Nanobody mutations at a helical site on the cyanobacterial Rubisco small subunit

The site studied here, on the small subunit of ribulose bisphosphate carboxylase from Cyanophyceae, posed a problem of mixed chemistry. Its largely helical surface placed alanines and leucines among glutamates and glutamines, so a binder had to cover nonpolar patches without stranding the polar groups beside them. All structures and binding effects described here were computed, and none was measured.

Target sequence: MSTEAVAQVRQHLRLGHRVGLEYADPRRFKAGSWQSGPTLAATQEAEVLAQIEQFLAQHSGDYVRLLGIDPRAKLRQFEQVIQTPG

Starting nanobody sequence: QVQLQESGGGLVQAGGSLRLSCAASGSISNARFLGWYRQAPGKQRELVAAILLGDITAYANSVKGRFTISRDNAANTVYLQMNSLKPEDTAVYYCNVLLKTSSGSYDFYWGQGTQVTVSS

Predicted starting complex, target first:
């Protein structure tokens, strides 16, 4: 996970946002079709970062994107691709 | 197949220090994640400290300022320096690494754990 992605996670946690993940294999990615992954329950930075890295490893063949979700507004505040296949 | 061996645990008085080591049987220089976890009796295992790519470190709130994770790639070893130990730090400490296999996928590797006991 890049230094930029870590900074985004840290920023969203400071704002009280939840971190979510979505993934797409290359075919789905080309079609613009994302599958839902978890919205992480963990709120401590170290645990959130560890869970993201575990998810990336389990999905090494996928594009994975990071979501920042404001739980009060229940809206996506941020989306960023953090892994490409290979 | 990387194997991990923790050492450095033991009995220590509150306020004391210990240094844990995790020796890997292979290279850890390309690890995406290097971590120390701990598990106290009757509790779930929790992340204590981690090194991510770019040498970014992260710590559980309960250990910030007291514990320091580091690594020596030449020795294939991860360390956890634990200072100002408290009885609530009593747990089995586990080393964990995320390494890329020859096929390009990543696998998790765990050590067997080392006991740390902090007496009051």

Residues are numbered sequentially along each chain, not by an antibody scheme. In the starting model, the nanobody's R32 in CDR1 formed a salt bridge with target E53, and its F33 lay against target A50 and E53. From CDR2, L52 covered target L49 and E53, while I56 reached target T3 and V6. Framework residues L47 and N61 met the target between Q44 and A50, and L98 and F108 in CDR3 rested on target A57. Each round made one nanobody mutation in the best design so far and was compared with that design.

Round 1. With L to S at position 53 in CDR2, the nanobody was predicted to bind far better. The leucine had only grazed target M1. The serine hydrogen-bonded to the backbone of M1 and to target E53, which the residue also engaged through its own backbone. Nanobody R32 gained packing against target L56 and A57, although a few contacts elsewhere disappeared, including a backbone hydrogen bond from nanobody T57 to target R10. A small hydroxyl-bearing side chain apparently suited this polar spot, and the mutation was carried forward.

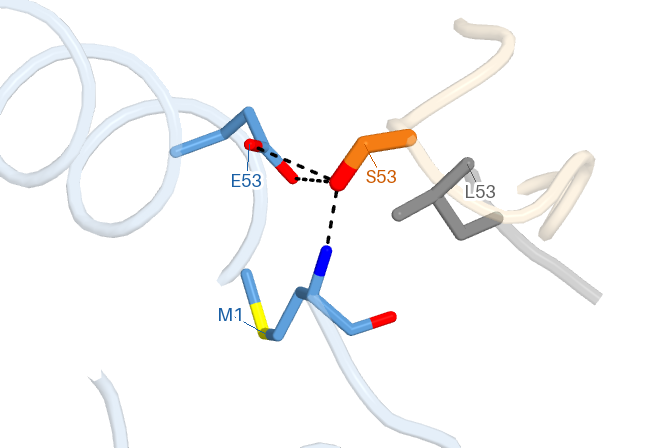
L to S at position 53 beside target M1 and E53, with the old side chain gray, the new one orange and target residues blue. These views use one predicted model apiece and draw its polar contacts as dashes; the description keeps to bonds found in a majority of the models.

Round 2. Changing S to W at position 53 lowered predicted affinity. The tryptophan made only glancing contact with target M1 and E53, and the serine's hydrogen bonds were gone. The large ring evidently found no packing to replace them, so serine stayed.

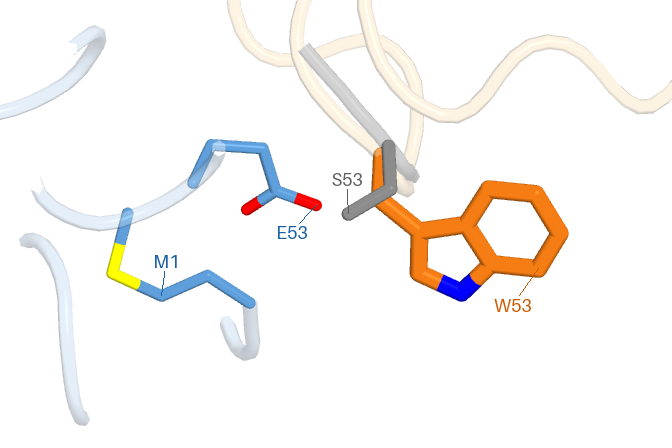
S to W at position 53, with target M1 and E53.

Round 3. The mutation Y to Q at position 106 in CDR3 had a negative predicted effect. Both side chains lay against target A57, but with glutamine the backbone hydrogen bond from nanobody S53 to target E53 was lost. An aromatic ring may cover the alanine's methyl group better than a flexible amide does. Tyrosine was retained.

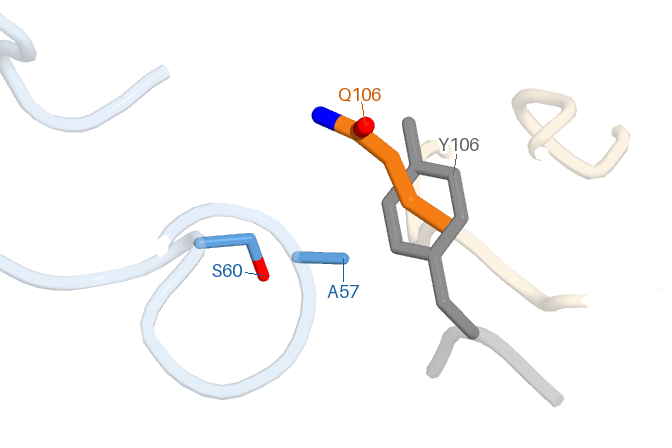
Y to Q at position 106, with target A57 and S60.

Round 4. After Y to F at position 59 in CDR2, predicted affinity was essentially unchanged. Either ring only brushed target A46, which suggested that the tyrosine hydroxyl contributed little at this edge of the interface. The mutation was not adopted.

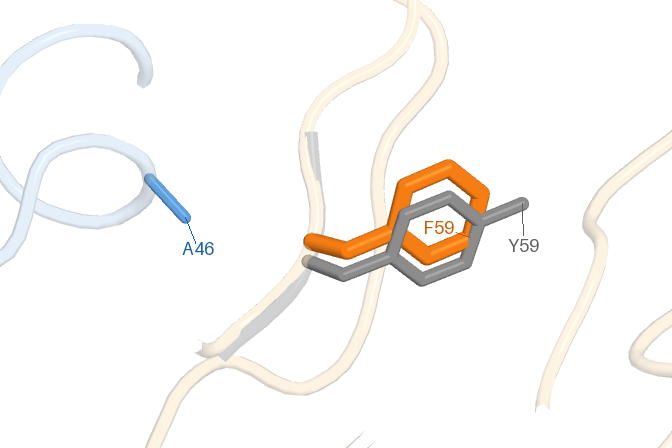
Y to F at position 59, with target A46.

Round 5. A design with L to M at position 52 in CDR2 was predicted to bind about as well as the best design so far. Methionine took over the leucine's packing on target L49 and E53, although nanobody S53 lost its backbone hydrogen bond to E53. The position seemed to accept another nonpolar side chain of similar size. Leucine remained in place.

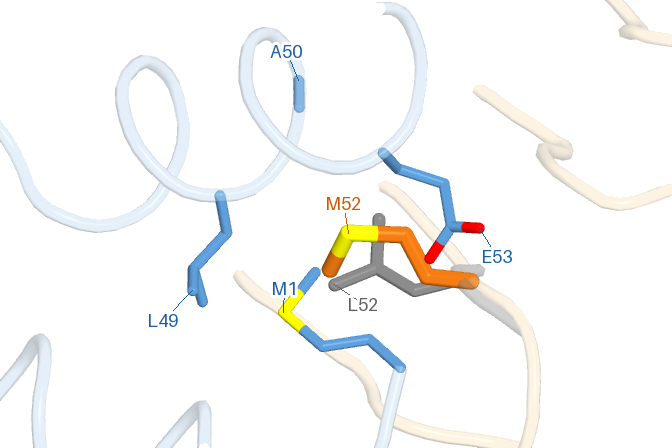
L to M at position 52, with target M1, L49, A50 and E53.

Round 6. Replacing I with T at position 56 in CDR2 had a roughly neutral predicted effect. Isoleucine had touched target T3 and V6, whereas the smaller threonine reached only V6. The contact with T3 thus appeared dispensable, and threonine's methyl group may have been enough to meet the valine. Isoleucine was kept.

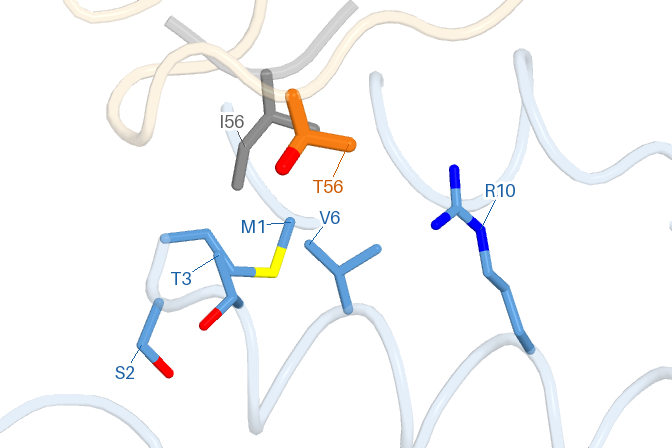
I to T at position 56, with target M1, S2, T3, V6 and R10.

Round 7. Predicted affinity hardly moved with N to G at position 96 in CDR3. Neither residue was in consistent contact with the target. Elsewhere, nanobody L98 gained packing on target Q54 while nanobody L52 lost its packing on target E53, shifts that may have offset each other. The mutation was set aside.

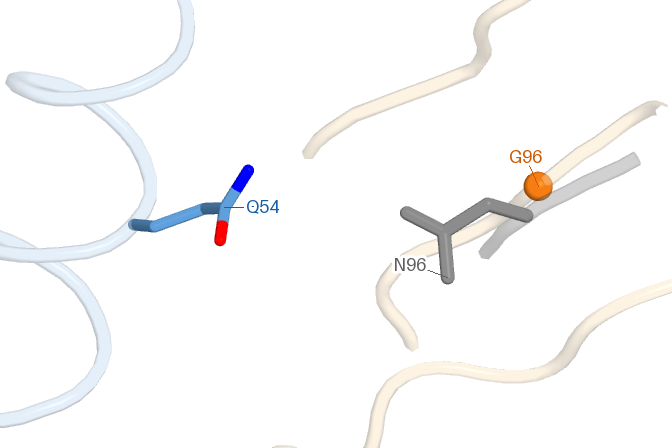
N to G at position 96, with target Q54.

Round 8. With S to A at position 53, the nanobody was predicted to bind more weakly. Alanine made only marginal contact with target M1 and none of the serine's hydrogen bonds. Since alanine is essentially serine without its hydroxyl, this comparison indicated that small size alone was insufficient. Serine was retained.

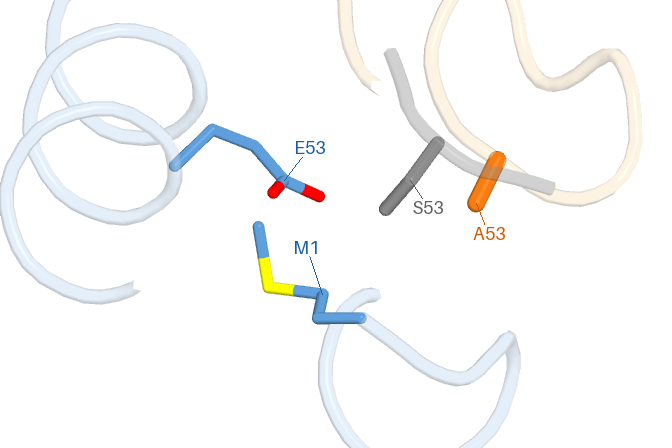
S to A at position 53, with target M1 and E53.

Round 9. The predicted effect of L to F at position 98 in CDR3 was negative. Phenylalanine kept the leucine's contact with target A57 and added one with target Q54, but the backbone hydrogen bond between nanobody S53 and target E53 disappeared. The bulkier ring may have disturbed how the nanobody sat on the helix, despite touching more of it. The mutation was discarded.

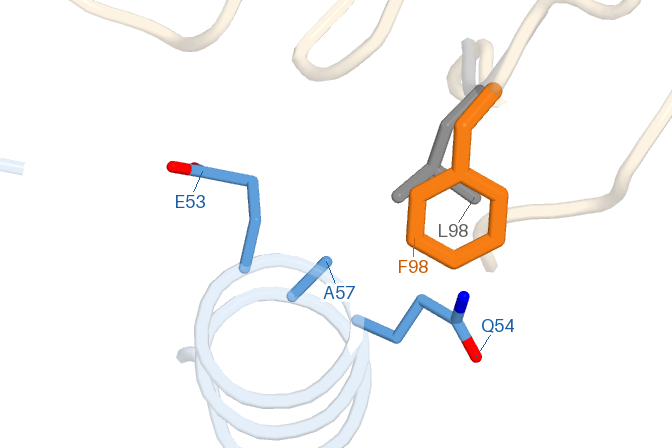
L to F at position 98, with target E53, Q54 and A57.

Round 10. When S was changed to Y at position 53, predicted affinity fell. Tyrosine merely skimmed target M1 and E53 without the serine's hydrogen bonds, and neighbouring nanobody L52 lost its packing on E53. A hydroxyl probably helped here only when held close to the backbone, so serine again stayed.

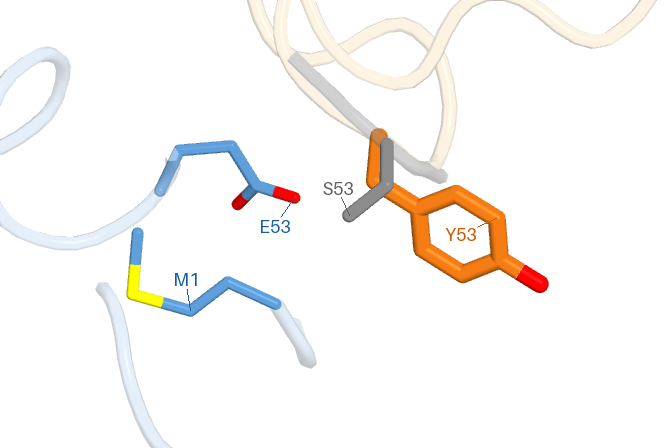
S to Y at position 53, with target M1 and E53.

Round 11. A design carrying R to G at position 32 in CDR1 was predicted to bind worse. Arginine had lain along target E53, L56 and A57, formed a salt bridge with E53 and hydrogen-bonded to target Q83. Glycine kept only a faint contact with E53, and nanobody I56 also lost target T3. Removing the side chain took away packing and polar interactions together, so their contributions could not be separated. Arginine was kept.

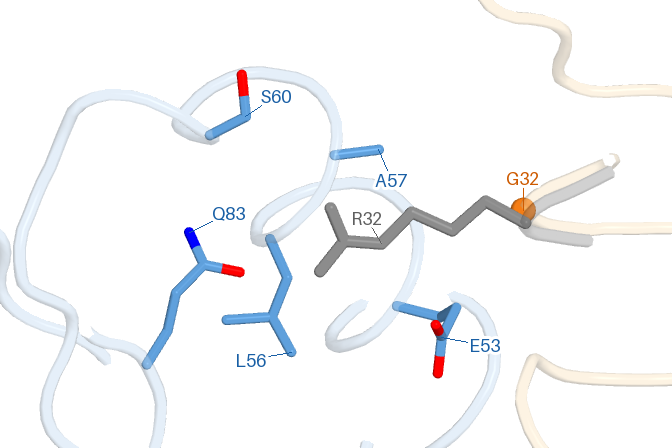
R to G at position 32, with target E53, L56, A57, S60 and Q83.

Round 12. Predicted affinity fell sharply with L to R at position 52. Leucine had covered target L49 and E53, but the variant could not be placed reliably on the target, so its contacts were unknown. A long, charged side chain plausibly fitted poorly against L49, even with a glutamate nearby, whereas nonpolar methionine had been tolerated. The mutation was rejected.

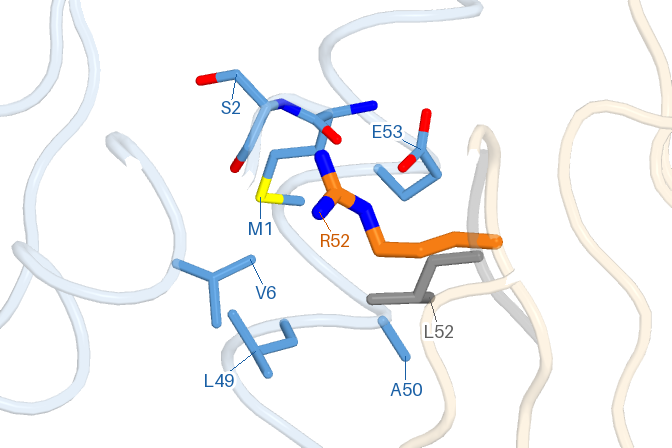
L to R at position 52, with the variant laid onto the earlier design's pose beside target M1, S2, V6, L49, A50 and E53.

Round 13. With T to I at position 57 in CDR2, the nanobody was predicted to bind more tightly. Neither side chain made a lasting contact with the target, so direct contacts did not explain the gain. Nanobody L52 and I56 both began to pack on target M1, while I56 gave up target T3, suggesting a small repositioning of the loop. This variant became the best design so far.

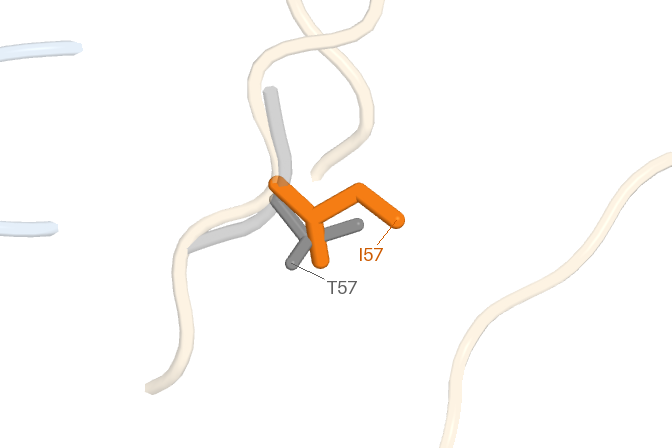
T to I at position 57, with no target residue close enough to be drawn.

Round 14. The mutation R to L at position 32 had a strongly negative predicted effect. Leucine only grazed target E53 and A57, leaving neither the salt bridge to E53 nor the hydrogen bond to target Q83. The packing of nanobody L52 and I56 on target M1 was lost too. A branched hydrocarbon apparently offered neither the reach nor the charge this spot required, and arginine remained.

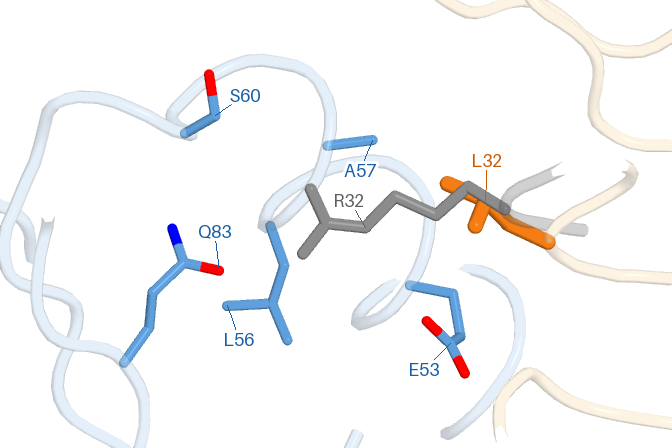
R to L at position 32, with target E53, L56, A57, S60 and Q83.

Round 15. Changing L to G at position 98 raised predicted affinity. The leucine's contact with target A57 vanished, and glycine made no consistent contact of its own. However, nanobody F33 gained packing on target E53 and Q54, and nanobody L47 gained a backbone hydrogen bond to target E47, although nanobody L52 lost target M1. Together with the phenylalanine result, this suggested that bulk at position 98 kept other residues from settling onto the helix. The mutation was carried forward.

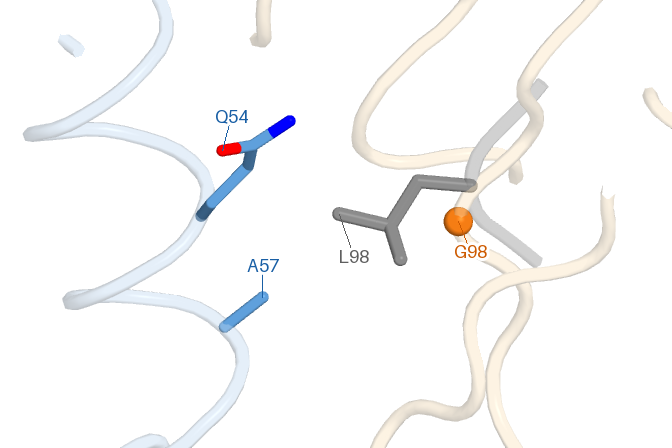
L to G at position 98, with target Q54 and A57.

Round 16. After I to E at position 56, the design was predicted to bind worse. Isoleucine had lain against target M1 and V6. Glutamate left M1, packed on target T3 and V6, hydrogen-bonded to T3 and formed a salt bridge with target R10. Meanwhile, nanobody F33 lost target Q54 and nanobody L47 lost target A50. The new polar contacts may not have repaid this lost packing and the cost of stripping water from a carboxylate. Isoleucine was retained.

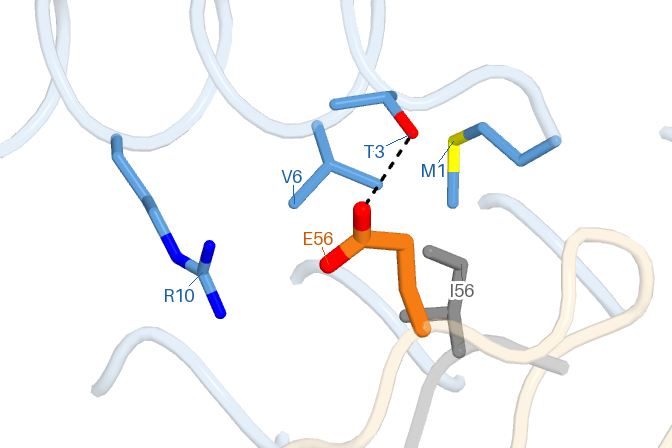
I to E at position 56, with target M1, T3, V6 and R10.

Round 17. Predicted affinity fell with R to K at position 32. Lysine preserved the salt bridge to target E53 and the packing on target E53, L56 and A57, but lacked the hydrogen bond to target Q83. Nanobody F33 also lost its contact with target Q54. Positive charge alone thus seemed insufficient, probably because arginine's broader guanidinium group could serve E53 and Q83 at once. The mutation was not adopted.

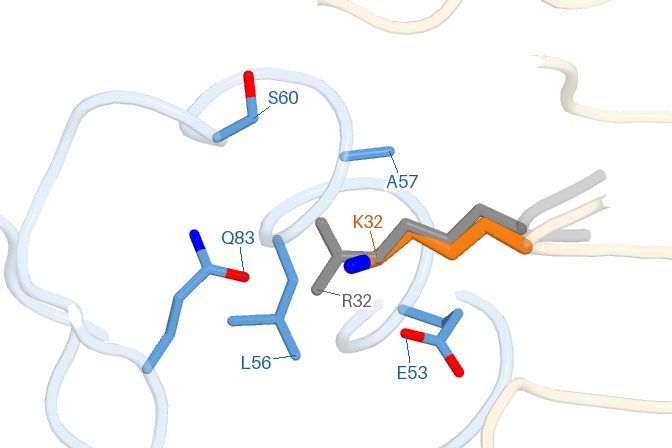
R to K at position 32, with target E53, L56, A57, S60 and Q83.

The best design overall came from round 15 and combined L to S at position 53, T to I at position 57 and L to G at position 98. It was predicted to bind far better than the starting nanobody, and its interface was modelled with confidence.

Final nanobody sequence: QVQLQESGGGLVQAGGSLRLSCAASGSISNARFLGWYRQAPGKQRELVAAILSGDIIAYANSVKGRFTISRDNAANTVYLQMNSLKPEDTAVYYCNVGLKTSSGSYDFYWGQGTQVTVSS

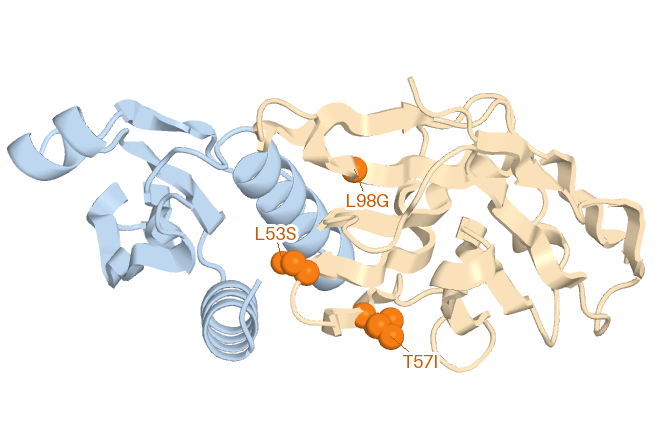
The final complex, with the target pale blue, the nanobody pale orange and the side chains that differ from the start shown as orange spheres.

For this target, the predictions favored a binder organized around target E53. Arginine at nanobody position 32 paired with that glutamate and reached target Q83, while serine at position 53 hydrogen-bonded to E53 and the backbone of target M1. No alternative tried at either position matched them. Around this polar centre, the predictions favored leucine or methionine at position 52 against target L49, an uncharged residue at position 56 against target V6, and tyrosine over glutamine at position 106 against target A57. Nanobody F33, Y37, L47, A58, N61, G104 and F108 completed the modelled interface but were not varied. Glycine at position 98 and isoleucine at position 57 were preferred, apparently for indirect reasons. The changes to avoid were bulk at positions 53 and 98, loss of the serine hydroxyl or the arginine guanidinium, arginine at position 52 and glutamate at position 56, even though that glutamate added a salt bridge.